# Tuning a nanobody against the thioesterase PaaI

The target was the acyl-coenzyme A thioesterase PaaI from Gammaproteobacteria: MSTNAWDNARLMYARDNCAKQMGIEVIEMGDGFAMLTMTITDAMLNGHQTCHGGQLFTLADTAFAYACNSQGLAAVASGCSIEFLRPGKAGDRLKAVARVRQQGRQTGVYDIEIINQDEKTLALFRGRAHRIGTTLSGEKL

The starting binder was a nanobody (VHH): EVQLVESGGGLVQAGESLRLSCAASGSISSAIFAGWYRQPPGKQREGVAAILRDGSTFYAESVKGRFAISKANAKNTVYLQMNSLRPEDTAVYYCKVIKKIDDYWGQGTQVTVSS

Computed backbone of the complex, before any changes:
């Protein structure tokens, strides 16, 4: 695992108010790889008393962001899809596992899987990332 | 609950190879993550290699091309093949497995590479 990947994650997390508010934590980093955790809270439930799909989307999108920025080249999402496979329940302890599938010079494709404490998949997410031509600190390349 | 025991460490000369083993007390076929970490003398623990449930592998830049992680589900064992060892690879090597979202760590095995 790259020490630079963790440094980049720390740089991003310091300013990631959304992740902090949701209780999202980064637990593993590597080049094109990130694993994050989140516990589903009551505040995240929809009217059916299951985790709102938007919360699962945000967790997956966050894991995607850490993975595609892991090498220090600033990247943004240019497209994604998500499939919701199982409902999340309050108290579920989730892991989001993000990994690169293909990385070109500017465009990368990443897969993200969200699993619960019983190793059941709640969602599958595929994201397309576009490198914008700067480092994470904003330096032009 | 999973217990992990690393083995295969030792003292070797630069350029030689070692194979580390991480024996798990239970099945690791469903583990979402298995990985190796190392802590060089006086430095922070750092990630070395990882293998995901689907077989995808990841490596630290300093070890790419020299180290290979693998998993033998029938033996409940994770391996780290370390080729072309260098003095800077000297560290305590730790195994980590994530199963049912719980993290499990081994106690570590010492690898010392002399010039």
């Amino acid at each position: 695992m790259s020490t630079n990947a963790w440094d980049n994650a720390r740089l991003m997390y310091a300013r990631d108010n959304c992740a902090k508010q949701m209780g999202i934590e980064v637990i593993e980093m590597g080049d094109g790889f990130a694993m994050l955790t989140m516990t589903i809270t009551d505040a995240m439930l929809n009217g059916h008393q299951t985790c709102h799909g938007g919360q699962l989307f945000t967790l997956a999108d966050t894991a995607f962001a850490y993975a595609c920025n892991s090498q220090g080249l600033a990247a943004v999402a240019s497209g994604c899809s998500i499939e919701f496979l199982r409902p999340g329940k309050a108290g579920d302890r989730l892991k989001a596992v993000a990994r690169v599938r293909q990385q070109g010079r500017q465009t990368g494709v990443y897969d993200i899987e969200i699993i619960n404490q019983d190793e059941k998949t709640l969602a599958l997410f595929r994201g397309r990332a576009h490198r914008i031509g700067t480092t994470l600190s904003g330096e032009k390349l | 609950e999973v217990q992990l025991v690393e083995s295969g460490g030792g003292l070797v000369q630069a350029g030689e190879s070692l194979r580390l083993s991480c024996a798990a007390s239970g099945s690791i076929s469903s583990a979402i993550f298995a990985g190796w970490y190392r802590q060089p003398p006086g430095k922070q623990r750092e990630g070395v290699a990882a293998i995901l449930r689907d077989g995808s592998t990841f490596y630290a830049e300093s070890v790419k091309g020299r180290f290979a992680i693998s998993k033998a589900n029938a033996k409940n064992t994770v391996y780290l093949q370390m080729n072309s060892l260098r003095p800077e690879d000297t560290a305590v090597y730790y195994c980590k497995v994530i199963k049912k979202i719980d993290d499990y760590w081994g106690q570590g095995t010492q690898v010392t590479v002399s010039s």

Residues are numbered sequentially along each chain, without an antibody numbering scheme. The site lay mostly on the target's β-strands, where the hydrophobic F33, M35 and I115 sat among charged residues such as E28, K95, R99, R101, E113 and E119. The nanobody met this surface with all three CDR loops and a few framework residues. Both chains began with a phenylalanine at position 33, and the two touched.

Every structure and change in binding described here was computed, not measured. Each candidate carried mutations in the nanobody and was compared with the working design, the best one up to that point.

## 1. Y59E + K96M

This pair ranked lower than the starting design. The binder's K96, in CDR3, had formed a salt bridge with target E28, while Y59 in CDR2 only grazed target M1. The candidate could not be placed reliably on the target. Methionine cannot pair with a carboxylate as lysine does, so the bridge is a plausible loss, though Y59E may have contributed.

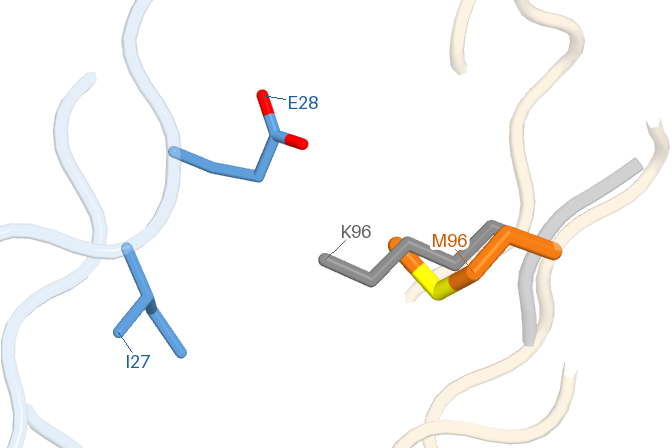
K96M near target I27 and E28, with the old side chain in gray, the new one in orange and target residues in blue. These views use one predicted model apiece and draw its polar contacts as dashes; the text goes by what most predictions agree on, which may be fewer bonds.

## 2. S29K + K100T

These mutations were predicted to be advantageous, and both entered the working design. Position 29 in CDR1 made no lasting contact as either serine or lysine. In CDR3, T100 still lay against target E119, as K100 had, but its backbone hydrogen bond went to target K95 instead of E119. A short, branched side chain may help the loop settle along that strand, although neither mutation was tested alone.

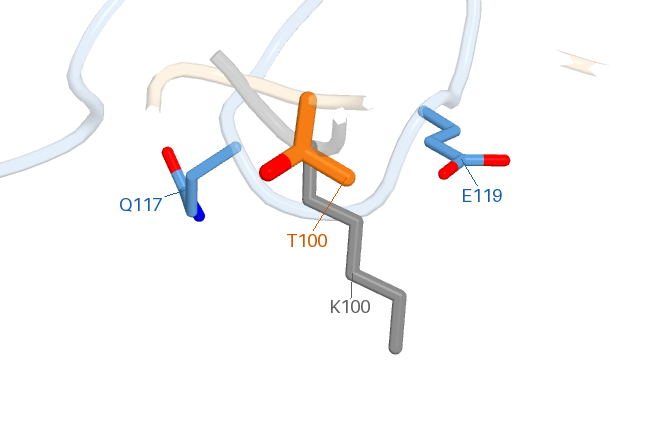
K100T beside target Q117 and E119.

## 3. F58E + T100E

The candidate ranked far lower, and its binding geometry was uncertain. The binder's F58, in CDR2, had rested on target F33, and T100 had sat next to target E119. One glutamate therefore replaced an aromatic contact with a charge, and the other risked repelling a neighboring acid. Either could account for the drop.

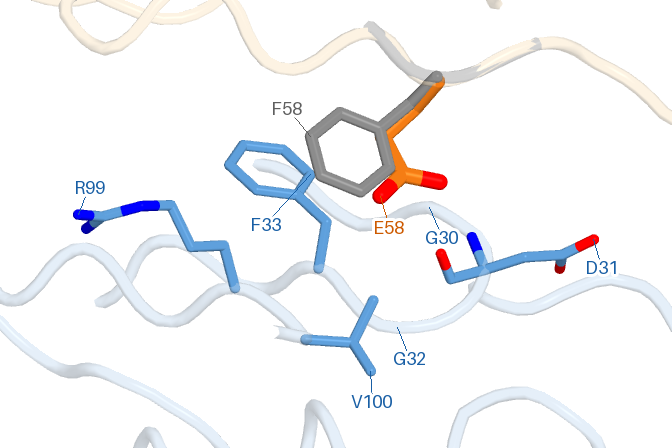
F58E laid onto the earlier design's pose, near target D31, F33, R99 and V100.

## 4. I32F + I101L

Together these were predicted to be severely damaging. The binder's I32, in CDR1, had nestled against target M35 and K95, and I101 in CDR3 against target R93 and Q117. No dependable pose emerged. Both replacements stayed hydrophobic, which points toward shape, perhaps a ring too bulky for position 32.

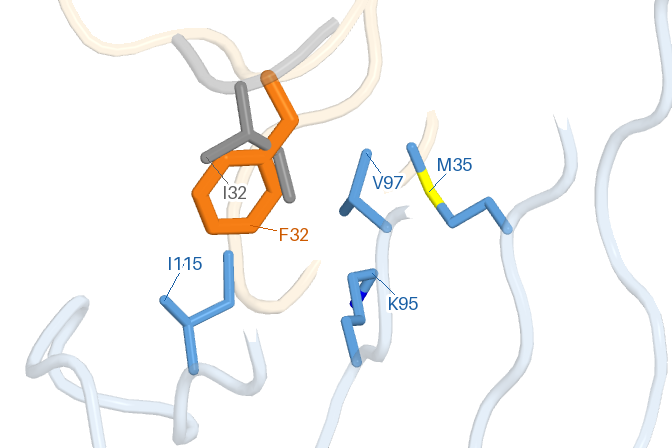
I32F among target M35, K95, V97 and I115.

## 5. I101E

On its own, I101E ranked higher and was carried forward. The binder gave up isoleucine's packing with target R93 and Q117 and gained a hydrogen bond from its backbone to R93. Glutamate may suit this polar edge better, but it also came close to the like charge of target E119, so the contacts explain the gain only in part.

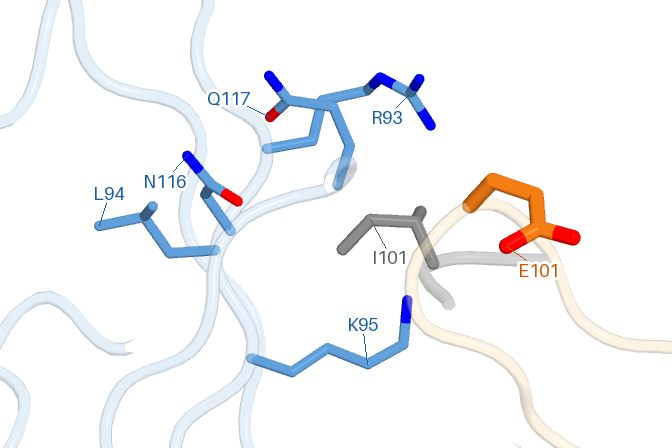
I101E near target R93, K95 and Q117.

## 6. I32W + F58I

A steep fall in rank followed these mutations, and the model found no convincing arrangement. Tryptophan put a large ring where the binder's I32 had fitted against target M35 and K95. Isoleucine took away the ring that had met target F33 from position 58. Crowding at the first spot and poorer coverage at the second are both possible.

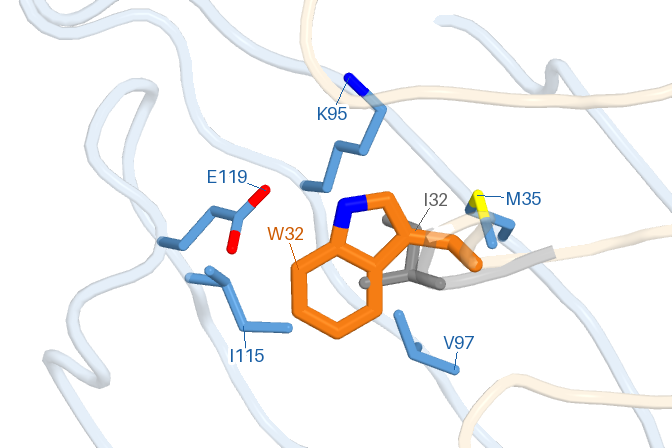
I32W beside target M35, K95, V97 and I115.

## 7. I98R + T100K

This CDR3 pair was predicted to be damaging, and the nanobody adopted a different pose. Its I98 had been tucked against target E28, M35 and K95, while T100 had hydrogen-bonded with K95 and Q117 and touched I115 and E119. In the new pose, R98 made a hydrogen bond to target N4 and a salt bridge with D7, and K100 found no stable partner. The new polar contacts apparently did not repay the loss of the original fit.

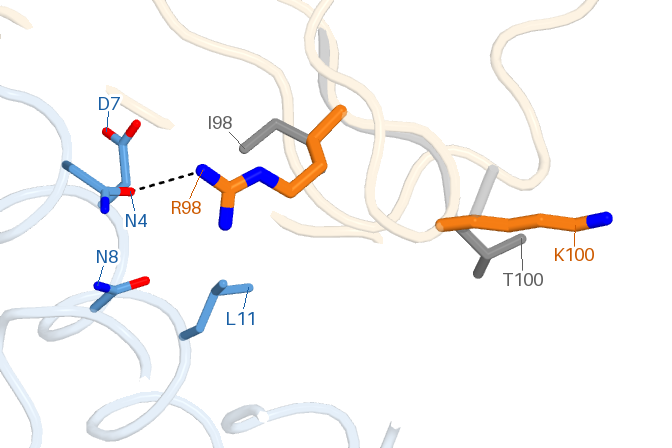
I98R + T100K, with the old binder laid onto the new pose near target N4, D7, N8 and L11.

## 8. F33H + K99T

The prediction for this candidate was strongly damaging, with no trustworthy pose. The binder's F33, in CDR1, had contacted target M1, E28 and F33, and the backbone of its K99 in CDR3 had hydrogen-bonded to target K95. Histidine is smaller and more polar than phenylalanine, so it may cover this patch poorly. Threonine retains the backbone groups but could shift the loop.

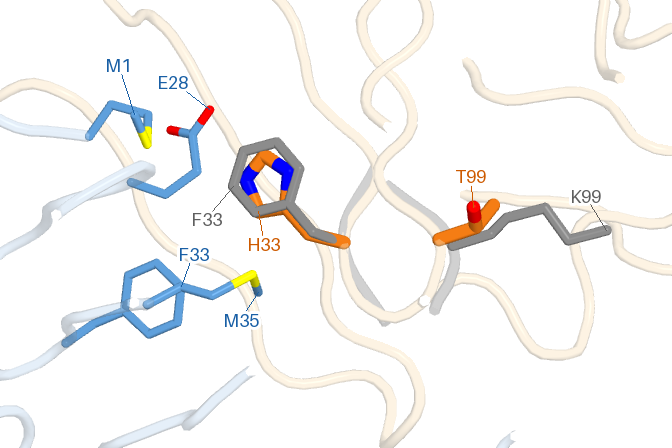
F33H + K99T laid onto the earlier design's pose, with target M1, E28, F33 and M35.

## 9. F33L + L52Y

This combination also ranked much lower, and its position on the target remained unresolved. The binder's F33 and its CDR2 residue L52 had both leaned on target F33. Leucine removed a flat ring from one position, while tyrosine added bulk and a hydroxyl at the other. Their effects could not be separated.

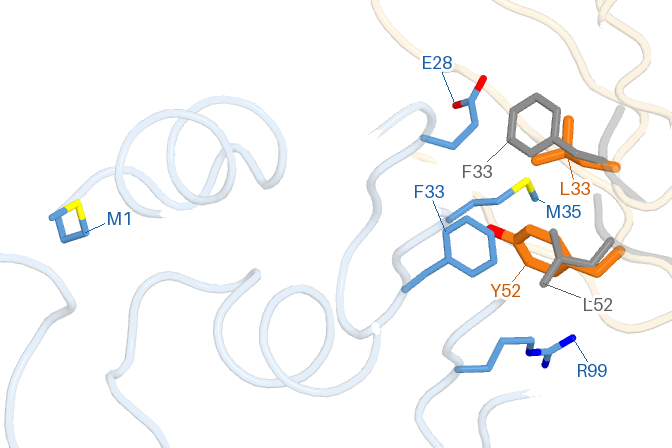
F33L + L52Y around target E28, F33, M35 and R99.

## 10. D54S

D54S was predicted to be tolerated, ranking about level with the working design, which kept its aspartate. That CDR2 residue had formed salt bridges with target R99 and R101, whereas serine only brushed R99. Exposed salt bridges can be worth little because water solvates the separated charges well, which may explain the indifference.

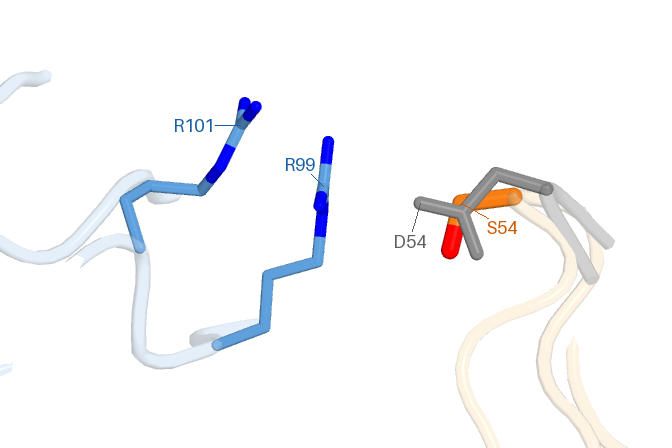
D54S next to target R99 and R101.

## 11. F58W + Y59V

These neighboring CDR2 mutations ranked far below the working design. Where the binder's F58 had sat firmly on target F33, tryptophan only skimmed that residue and G30. V59 lost tyrosine's faint contact with target M1. An unfavorable approach between binder E61 and target D31 also disappeared, but did not rescue the candidate. The larger ring may simply have seated badly.

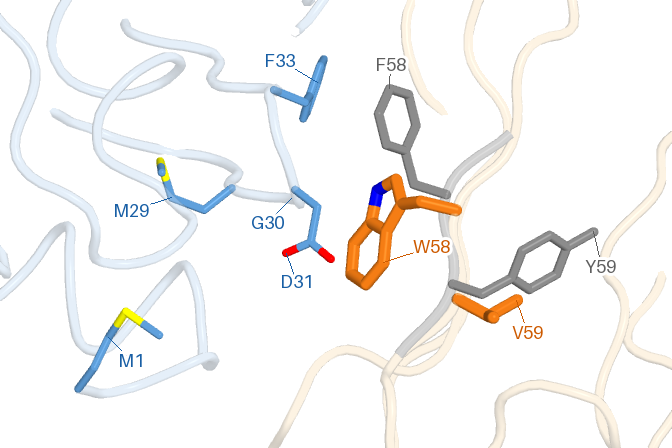
F58W + Y59V near target M1, G30, D31 and F33.

## 12. L52Q + F58L

The pair was predicted to be damaging. Both binder positions touched target F33 before and after, so the pattern of contacts does not explain the result. A polar glutamine and a smaller leucine may have made poorer partners for the target's ring.

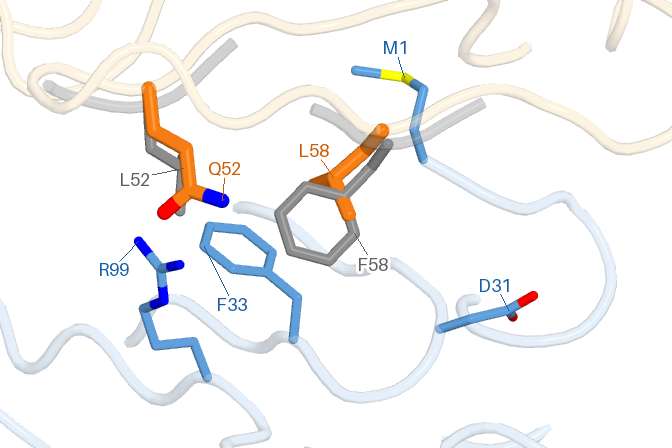
L52Q + F58L around target D31, F33 and R99.

## 13. L52F

This single mutation ranked higher and joined the working design. The binder's L52 had reached only target F33, but phenylalanine extended to V97 and R99 as well. Binder A50 also came against target F33, and binder F58 against R99, while E101 lost its backbone hydrogen bond to target R93. The broader ring probably filled out the hydrophobic patch. Tyrosine's poor showing here in candidate 9 could reflect its hydroxyl or the accompanying F33L.

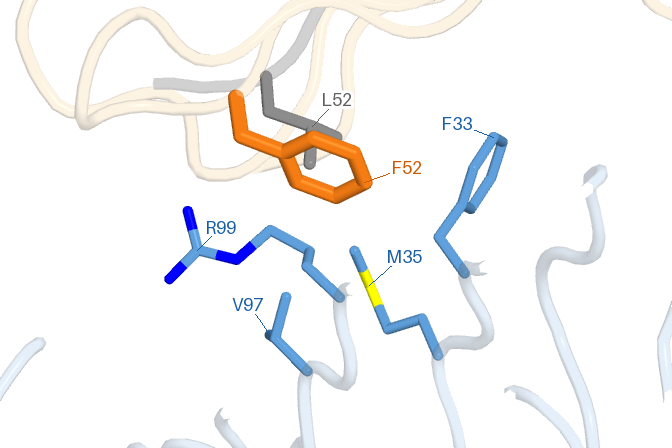
L52F against target F33, M35, V97 and R99.

## 14. I32L + F33Y

The model rated this CDR1 pair advantageous, and both mutations were kept. The binder's L32 held on to target M35 and K95 and added I115. Its Y33 preserved the ring's packing with target E28, F33 and M35 and gained a hydrogen bond to E28.

Nearby, binder Y37 formed a hydrogen bond to target W6, and F52 reached target M35. Binder K96 lost some packing with target E28 but bonded to the backbone of I27. Both mutations seem to have refined an existing fit, and neither can take the credit alone.

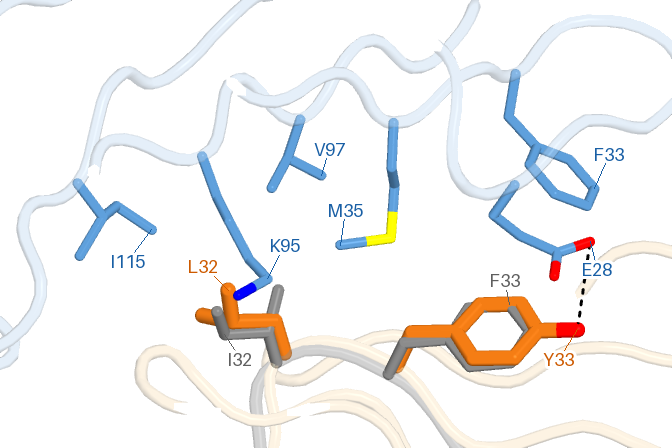
I32L + F33Y facing target E28, F33, M35, K95 and I115.

## 15. D103K

D103K ranked lower. In CDR3, the aspartate had lightly touched target I27 and K95, and lysine retained only the slight contact with I27. Binder E101 gained a salt bridge with target R93 and packing with Q117. However, L32 lost target M35, and Y37 lost its hydrogen bond to W6 and its packing with E28. A positive charge near target K95 may have nudged the interface out of its better fit.

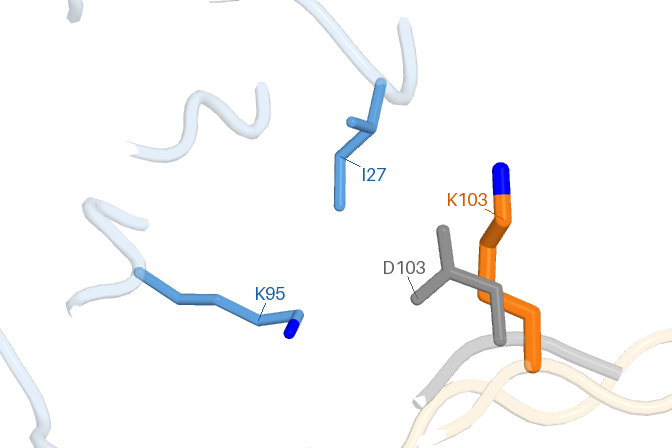
D103K near target I27 and K95.

## The resulting design

The best design was candidate 14, carrying S29K + I32L + F33Y + L52F + K100T + I101E. It ranked far above the start, with a confidently modelled interface.

Its sequence was: EVQLVESGGGLVQAGESLRLSCAASGSIKSALYAGWYRQPPGKQREGVAAIFRDGSTFYAESVKGRFAISKANAKNTVYLQMNSLRPEDTAVYYCKVIKTEDDYWGQGTQVTVSS

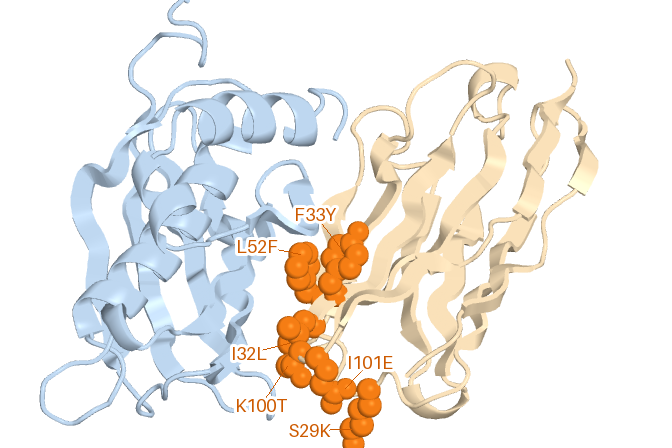
The final complex, with the target in pale blue, the binder in pale orange and the side chains that differ from the start as orange spheres.

## What this target wants

The predictions favored an aromatic cluster over target F33, M35 and V97, built from tyrosine at binder position 33 and phenylalanine at 52 and 58. Beside it, they favored aliphatic residues, L32 and I98, against target M35 and K95. Target E28 anchored the polar contacts, engaging binder Y33, Y37 and K96. Along CDR3, the preferred design used a compact T100, backbone hydrogen bonds to target K95 and a glutamate at 101. Binder D54's salt bridges appeared dispensable.

The predictions argued against large rings at binder position 32, non-aromatic or histidine replacements at 33, and any of the tested substitutes for F58. They also disfavored losing K96 or introducing charge at 98 and 100, and lysine at 103. Apart from D103K, these warnings came from paired mutations, so they are less certain for any single position.